# Minibinder design against a Halobacteriales PadR regulator

The target was a PadR family transcriptional regulator from unclassified Halobacteriales.

Target sequence: MSHQRLDETADETAAALVETLRSHGAGEEDPAAVTAEILTETERSIEDADPLQIDHGLVTQSLEELLLMFVGLRTNDASGKGIMEDLDRFLGVQPSPGTVYPTLHDLDERGLLDVHELVQTKEYLIDDEGAAAQALREAARQHRAMGQLFQRALEDIGDQ

Starting minibinder: MEEEVIREFDEHFKEYPENYRQFKRLKFLFKLLLAELGPDSPEFQEAARAVLEFLREFRERNQ

This is the structural model for those sequences.
Amino acid sequence: MSHQRLDETADETAAALVETLRSHGAGEEDPAAVTAEILTETERSIEDADPLQIDHGLVTQSLEELLLMFVGLRTNDASGKGIMEDLDRFLGVQPSPGTVYPTLHDLDERGLLDVHELVQTKEYLIDDEGAAAQALREAARQHRAMGQLFQRALEDIGDQ
Amino acid sequence: MEEEVIREFDEHFKEYPENYRQFKRLKFLFKLLLAELGPDSPEFQEAARAVLEFLREFRERNQ
Repeated sequence: MSHQRLDETADETAAALVETLRSHGAGEEDPAAVTAEILTETERSIEDADPLQIDHGLVTQSLEELLLMFVGLRTNDASGKGIMEDLDRFLGVQPSPGTVYPTLHDLDERGLLDVHELVQTKEYLIDDEGAAAQALREAARQHRAMGQLFQRALEDIGDQ
Repeated sequence: MEEEVIREFDEHFKEYPENYRQFKRLKFLFKLLLAELGPDSPEFQEAARAVLEFLREFRERNQ
């Protein structure tokens, strides 16, 4: 009943969230399937031109927010290895373990991630969902602002 | 409506510890939508209603 009503909403964002929930209840095969879908949609929205390519330096500057996104969107327990696989798979970058693991530990100390220690590995979950979501929102705002600043400068110079 | 959804998540964390990761992930998606749209957005309110109904239906199926 509720599922059918949700499928009929005009709000594409709400429908996407519900579709994500239904996929997880149906025995998801790929633990990073939601991340993959977001990347596909991102490529389409920018695309008609090129595959998504993000400079390694920009990835490093936003590493905290990317780690929060990958951890938060996975359907299984996210190990450090799994997170590094996500960076490679989705962004084509391989930051060193000496960069990634200290960043994960900093996020844990700040209360954004929770760490579950298993016998031979650590697994990460989002701890403060609100703070993590706000961190992603702020990163999106900052990158959008920089992009708009550059675009406006190009338009003004091109006219003059 | 946001407060009601958060209360329902908190109850689900207690009642369904086997689904803890699933509900934590759902809550994260919900918070992302809140951060993007704001609490007064009609689109957010529709999504919040959908999440609330999902959580309540889950409880009914798993009593």

All structures and binding outcomes described here were computed rather than measured.

## Round 1: R21N

Binder Arg21, in helix 2, rested against target Asn76 and Leu125. All told, the R21N variant was predicted to bind far more weakly than the starting design, which remained the incumbent. The variant could not be placed reliably on the target, perhaps because asparagine lacked the reach of arginine.

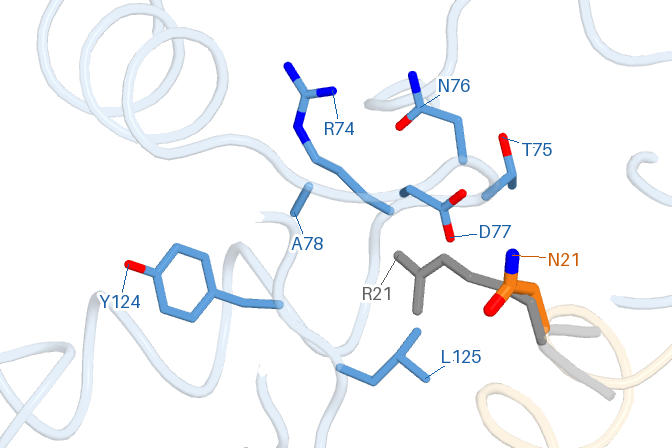
R21N laid onto the earlier pose near target Asn76 and Leu125, with the old side chain gray, the new one orange and target residues blue. Each close-up shows one of several predicted models, with close polar atoms joined by dashes; the description keeps to bonds found in a majority of the models.

## Round 2: F54W

Binder Phe54, in helix 3, contacted target Leu21. Predicted binding with F54W held about level, and the incumbent stayed. Tryptophan met the same leucine, so its larger ring apparently added little, although binder Arg21 gained a hydrogen bond to the backbone of target Tyr124.

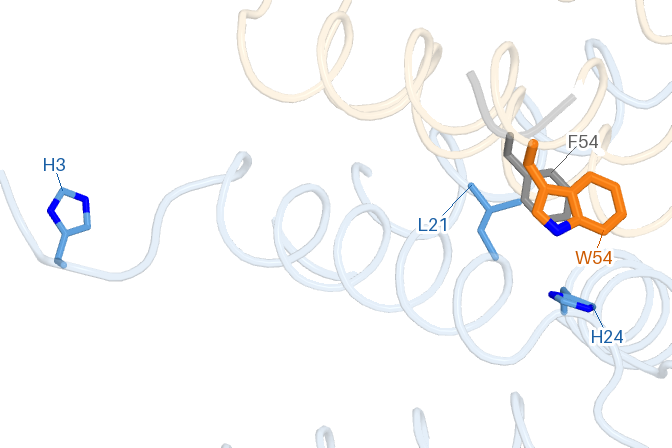
F54W beside target His3, Leu21 and His24.

## Round 3: L29I

Binder Leu29, in helix 2, lay against target Leu17. The L29I mutant was expected to bind more avidly than the incumbent, and took its place. Ile29 reached both Leu17 and Leu73 of the target, suggesting that its branched shape suited this hydrophobic patch better. Binder Arg21 also gained contact with target Thr75 and a hydrogen bond to the Tyr124 backbone.

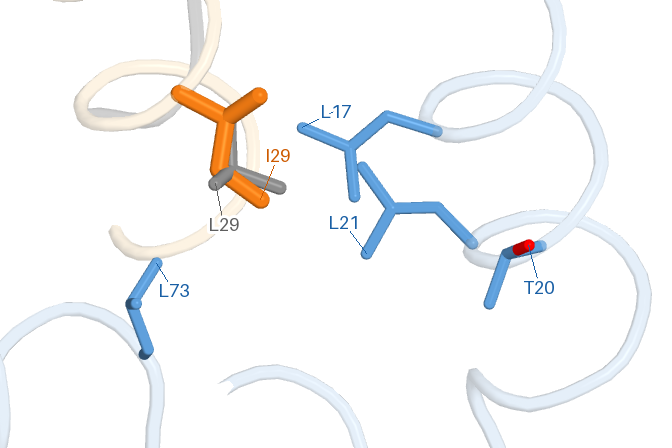
L29I among target Leu17, Thr20, Leu21 and Leu73.

## Round 4: K31R and A50P

Binder Lys31, in helix 2, contacted target Glu129 and Gly130, while Ala50 in helix 3 grazed target Val18 and Arg22. Once K31R and A50P were introduced, the modelled interaction weakened, and both were dropped. Arg31 kept the same partners and Pro50 settled against Val18, but binder Arg21 lost target Thr75 and Tyr124. Proline may have strained helix 3, though neither replacement was tested alone.

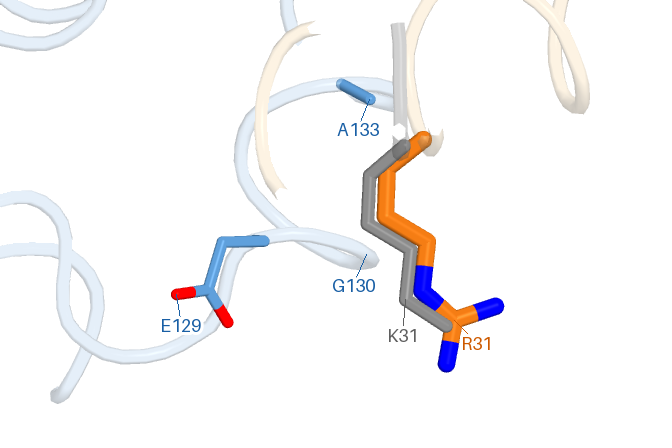
K31R near target Glu129, Gly130 and Ala133.

## Round 5: E43N

Binder Glu43, in helix 3, sat against target Asp11. All told, the E43N variant was predicted to bind much like the incumbent, and was not kept. Asn43 touched target Ala10 and hydrogen-bonded to Asp11, while binder Arg21 lost target Thr75. Separating the like charges apparently brought little net benefit.

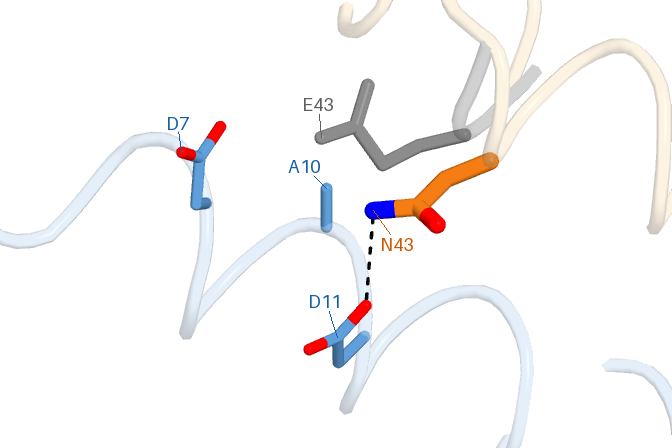
E43N beside target Asp7, Ala10 and Asp11.

## Round 6: R25I

Binder Arg25, in helix 2, lay along target Leu73 and Thr75 and hydrogen-bonded to the Leu73 backbone. Computed binding with R25I worsened sharply, so the incumbent stood. No dependable bound arrangement emerged. An isoleucine side chain cannot donate a hydrogen bond, so the replacement probably removed an anchor.

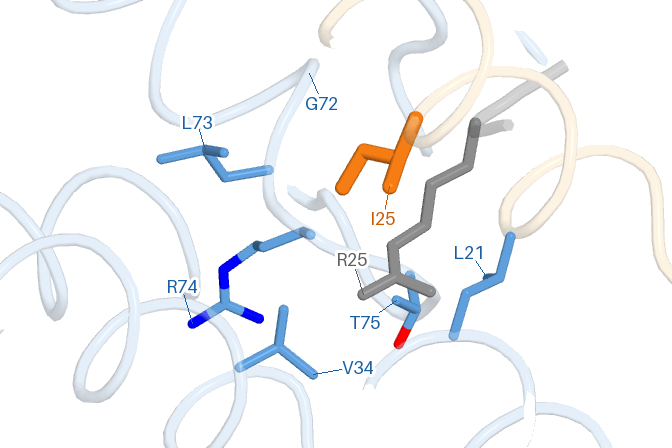
R25I with target Leu73, Arg74 and Thr75.

## Round 7: E53D

Binder Glu53, in helix 3, only brushed target Arg22. The E53D mutant was expected to bind about as well as the incumbent, which stayed. The shorter Asp53 made no lasting target contact, and binder Arg21 lost target Thr75. Position 53 seemed too peripheral for the shortening to matter.

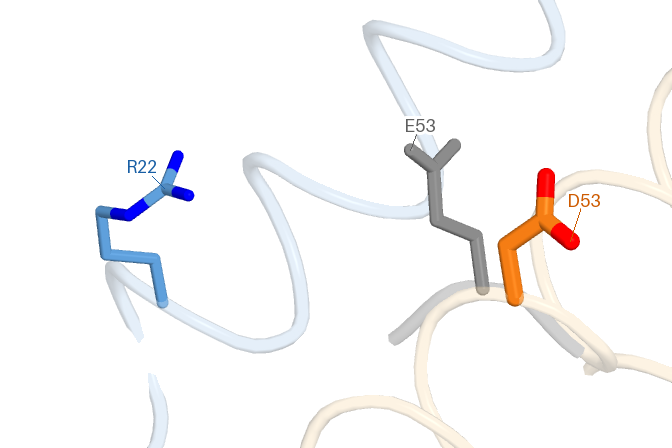
E53D with target Arg22.

## Round 8: K24L and E57Y

Binder Lys24, in helix 2, hydrogen-bonded to the backbones of target Ile126 and Asp127 and formed a salt bridge with Glu129. Binder Glu57, in helix 3, skimmed target Arg22. Once K24L and E57Y were introduced, the predicted interaction weakened greatly, and the pair was discarded. The variant's placement was uncertain. Losing lysine's charged amine was a plausible cause, but Tyr57 could have contributed.

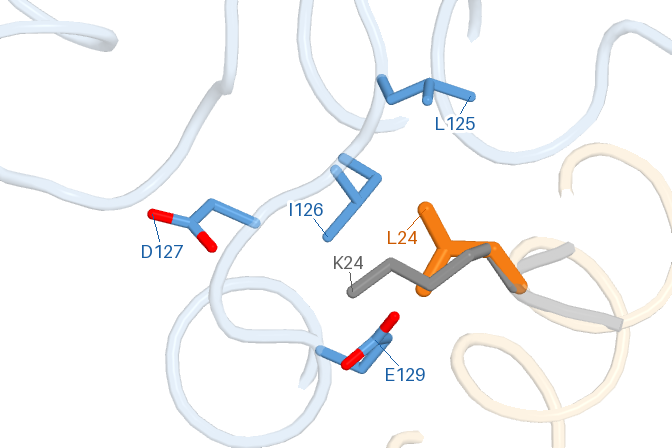
K24L laid onto the earlier pose near target Ile126, Asp127 and Glu129.

## Round 9: F28M and I29L

In binder helix 2, Phe28 nestled among target Gly72, Leu73, Ile126, Glu129 and Ala132, and Ile29 touched target Leu17 and Leu73. All told, the variant with F28M and I29L was predicted to bind far more weakly, and was rejected. The binder adopted a different pose, with Met28 on target Val34, Leu73 and Thr75, and Leu29 on target Ala14, Leu17 and Val18. Since Leu29 had been compatible with the starting pose, losing the aromatic ring was the likelier cause of the shift.

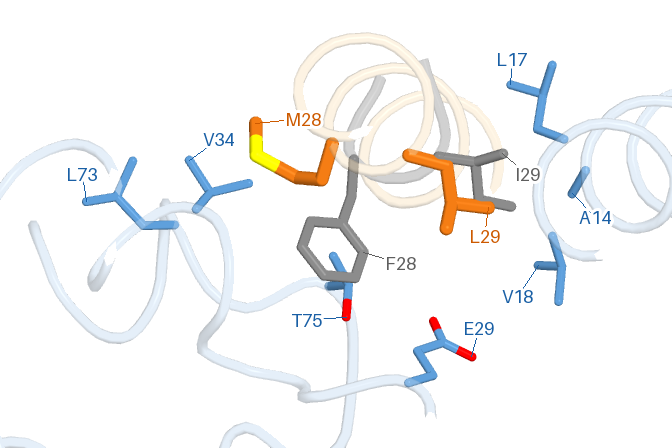
F28M and I29L, with the old binder laid onto the new pose, near target Leu17, Val34, Leu73 and Thr75.

## Round 10: R25I and K27R

Binder Arg25 held the backbone of target Leu73, and Lys27, also in helix 2, formed a salt bridge with target Glu129. Modelled binding with R25I and K27R worsened greatly, leaving the incumbent in place. Arg27 preserved the bridge, while Ile25 touched target Val34, Leu73, Arg74 and Thr75 without the hydrogen bond. Together with round 6, this suggested that nonpolar contact could not substitute for Arg25.

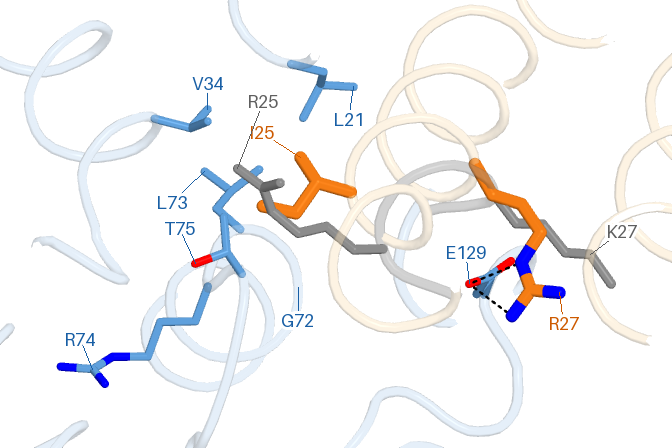
R25I and K27R with target Val34, Leu73, Thr75 and Glu129.

## Round 11: A50G

Binder Ala50 made only glancing contact with target Val18 and Arg22. The A50G mutant was expected to bind much as the incumbent did, and was not adopted. Gly50 had no persistent partner, while binder Leu37 gained contact with target Ala10. The alanine methyl group appeared dispensable.

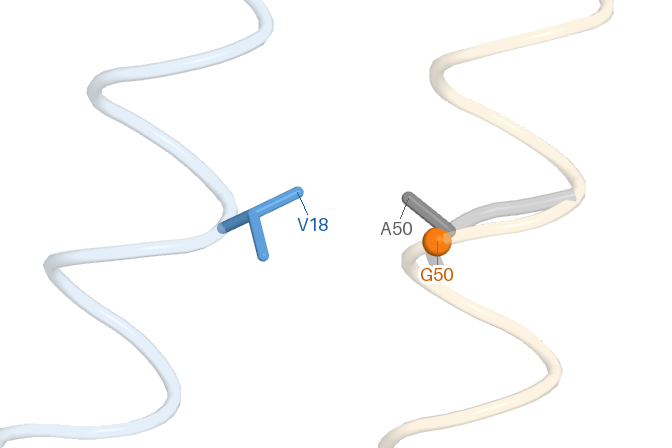
A50G with target Val18.

## Round 12: K31F and L37K

Binder Lys31 touched target Glu129 and Gly130, whereas Leu37, further along helix 2, had no regular target contact. Once K31F and L37K were introduced, the computed interaction weakened severely, and neither was kept. Phe31 retained lysine's partners, and Lys37 formed a salt bridge with target Asp11, as binder Glu46 did with target Arg22. Target Ala133 traded binder Ala35 for Phe28. These contacts did not explain the decline or single out either replacement.

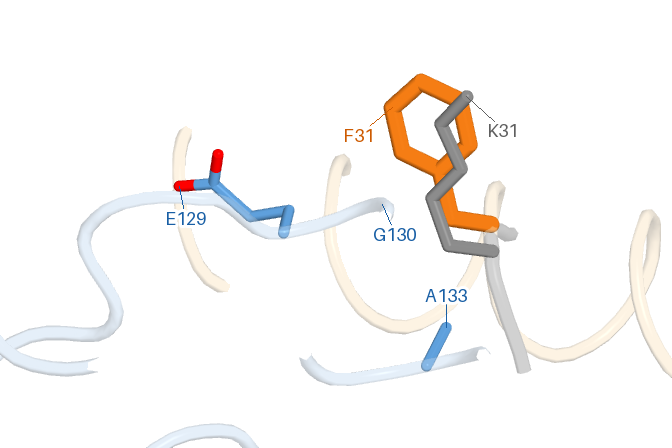
K31F near target Glu129, Gly130 and Ala133.

## Round 13: R21Y

Binder Arg21 lay against target Thr75 and Leu125 and hydrogen-bonded to the Tyr124 backbone. All told, the R21Y variant was predicted to bind far more weakly, and the incumbent stood. Tyr21 touched target His116 and Leu125 without that bond, and binder Arg25 lost its bond to target Leu73. As in round 1, the site seemed to need a long, flexible hydrogen-bond donor.

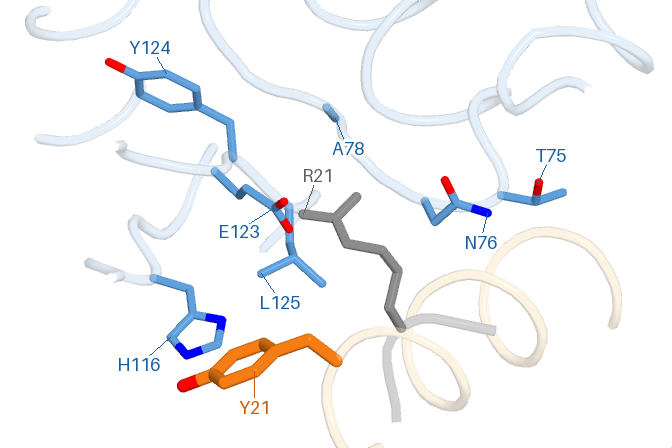
R21Y among target Thr75, His116, Tyr124 and Leu125.

## Round 14: K31Y

Binder Lys31 still rested on target Glu129 and Gly130. Predicted binding with K31Y improved, making this variant the incumbent. Tyr31 kept the same partners, while binder Gln22, Phe28 and Leu33 gained target His24, Ala133 and Leu17, respectively. Binder Arg21 lost target Thr75, and binder Ala35 lost target Ala133. A ring bearing a polar group may have covered the start of this target helix better than lysine did.

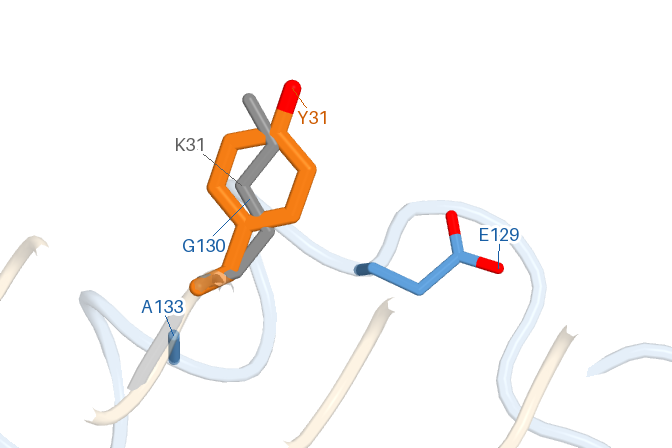
K31Y near target Glu129, Gly130 and Ala133.

## Round 15: Y20I and A35V

In binder helix 2, Tyr20 contacted target His116 and Leu125, while Ala35 touched target Arg137 and hydrogen-bonded to it through the binder backbone. The mutant with Y20I and A35V was expected to bind more avidly than the incumbent, and succeeded it.

Ile20 only grazed the old partners, but Val35 kept the Arg137 interactions and added target Ala133 and Gln134. Binder Arg21 regained target Thr75, while binder Lys24, Phe28 and Glu43 lost close packing with target Glu129, Ile126 and Ala10, respectively. Valine may have filled space along the target helix, although the gain could be credited only to the pair.

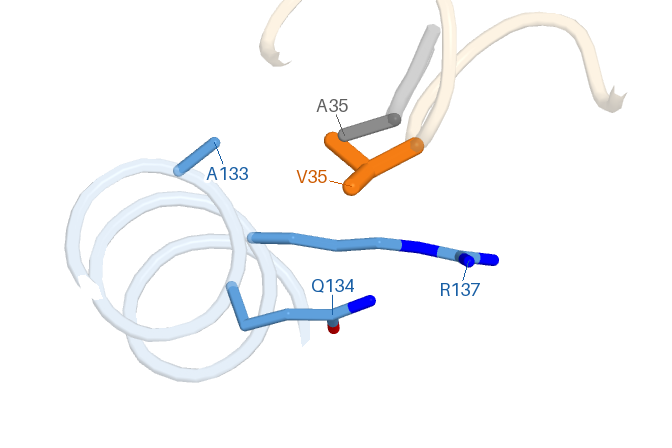
A35V beside target Ala133, Gln134 and Arg137.

## Round 16: K27N and L32D

Binder Lys27 paired with target Glu129, and Leu32, also in helix 2, pressed against target Ala133 and Leu136. Once K27N and L32D were introduced, the modelled interaction weakened drastically, and both were discarded. No trustworthy pose resulted. Removing a salt bridge and putting a carboxylate against a hydrophobic surface could each have been costly.

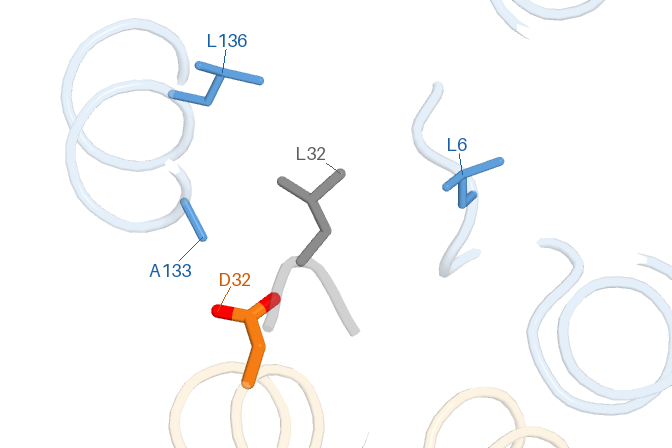
L32D laid onto the earlier pose near target Leu6, Ala133 and Leu136.

## Round 17: K24E

Binder Lys24 touched target Leu125, bonded to the Ile126 and Asp127 backbones and paired with Glu129. All told, the K24E variant was predicted to bind far more weakly, and was dropped. Glu24 still touched Leu125 but lost the polar interactions and brought negative charge close to Glu129. Binder Arg25 also lost its bond to target Leu73. Repulsion and missing hydrogen bonds probably acted together.

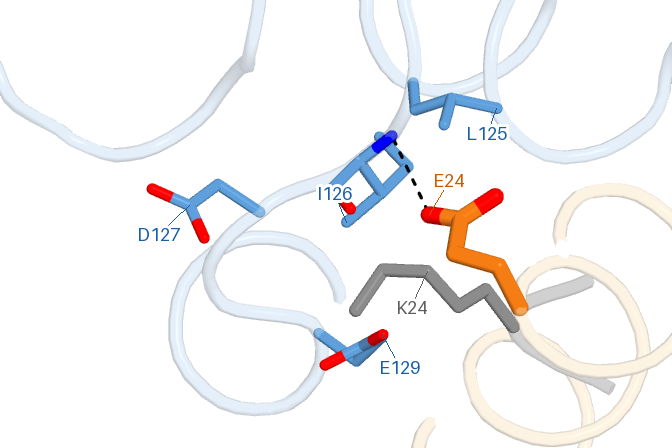
K24E beside target Leu125, Ile126, Asp127 and Glu129.

## Round 18: R25K and L33Q

Binder Arg25 engaged target Leu73 and Thr75, while Leu33, in helix 2, scarcely reached target Ala14. Computed binding with R25K and L33Q worsened sharply, so the incumbent remained. Lys25 left Leu73, bonding instead to the target's Asn76 backbone and pairing with Asp77, and Gln33 touched target Thr13.

Binder Arg21 and Lys24 gained salt bridges with target Asp77 and Asp114, respectively, but lost their bonds to the Tyr124 and Ile126 backbones. New charge pairs apparently did not make up for the original network, though the two replacements' effects could not be separated.

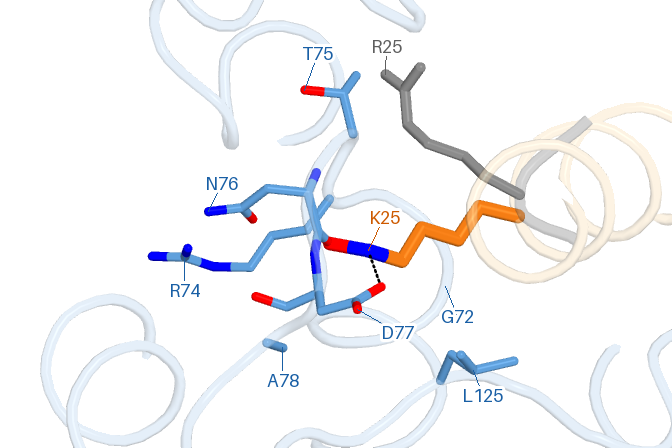
R25K with target Arg74, Thr75, Asn76 and Asp77.

## Round 19: Q22E and Y31H

Binder Gln22, in helix 2, had no stable target contact in the incumbent, and Tyr31 covered target Glu129 and Gly130. The mutant with Q22E and Y31H was expected to bind about as well as the incumbent, which was retained. Glu22 touched target His24, and His31 kept tyrosine's partners, consistent with another polar ring serving there.

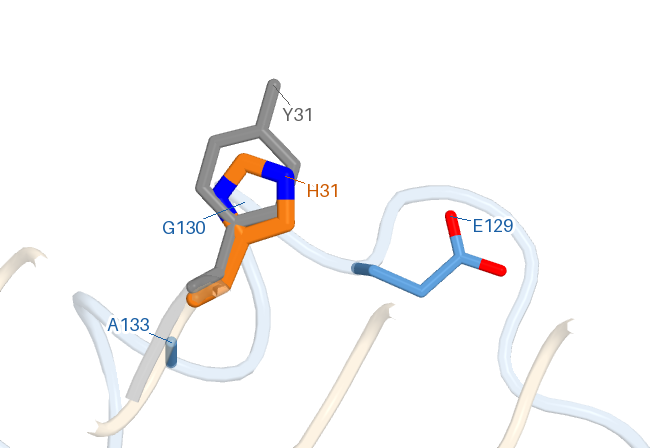
Y31H near target Glu129, Gly130 and Ala133.

## Final design

The best design came from round 15 and carried Y20I, L29I, K31Y and A35V. It was predicted to bind far better than the start, with a confidently modelled interface.

Final sequence: MEEEVIREFDEHFKEYPENIRQFKRLKFIFYLLLVELGPDSPEFQEAARAVLEFLREFRERNQ

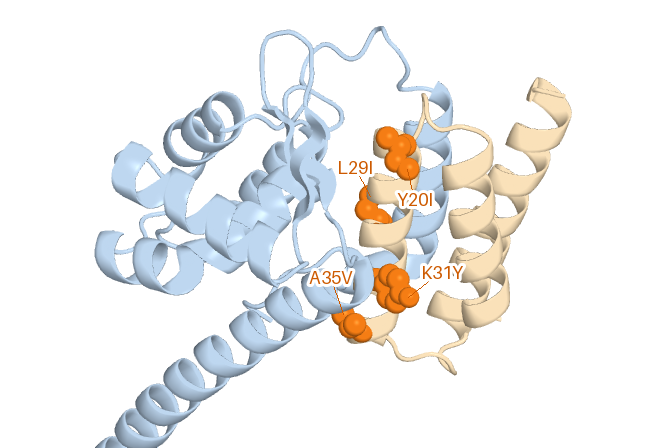
The final complex, with the target pale blue, the binder pale orange and side chains that differ from the start as orange spheres.

## What the target wanted from a binder

The predictions favored an interface carried by binder helix 2, beginning with a group of basic residues. Arg21 bonded to the backbone of target Tyr124 and paired with Glu123, Lys24 bonded to the backbones of target Ile126 and Asp127, and Arg25 to that of target Leu73. Binder Lys24 and Lys27 also complemented target Glu129.

Further along, the models favored hydrophobic side chains: aromatic Phe28 between target Leu73 and Ala132, branched Ile29 on target Leu17 and Leu73, and Leu32 on target Ala133 and Leu136. A polar ring suited binder position 31, and Val35 was favored in combination with Ile20. Single replacements in helix 3 changed little.

The predictions argued against replacing binder Arg21 or Arg25 and against reversing the charge at position 24. Less directly, through paired replacements, they disfavored losing the Phe28 ring, an acid at 32, lysine at 37 and proline at 50. Preserving the hydrogen bonds to the target backbone appeared more valuable than adding salt bridges.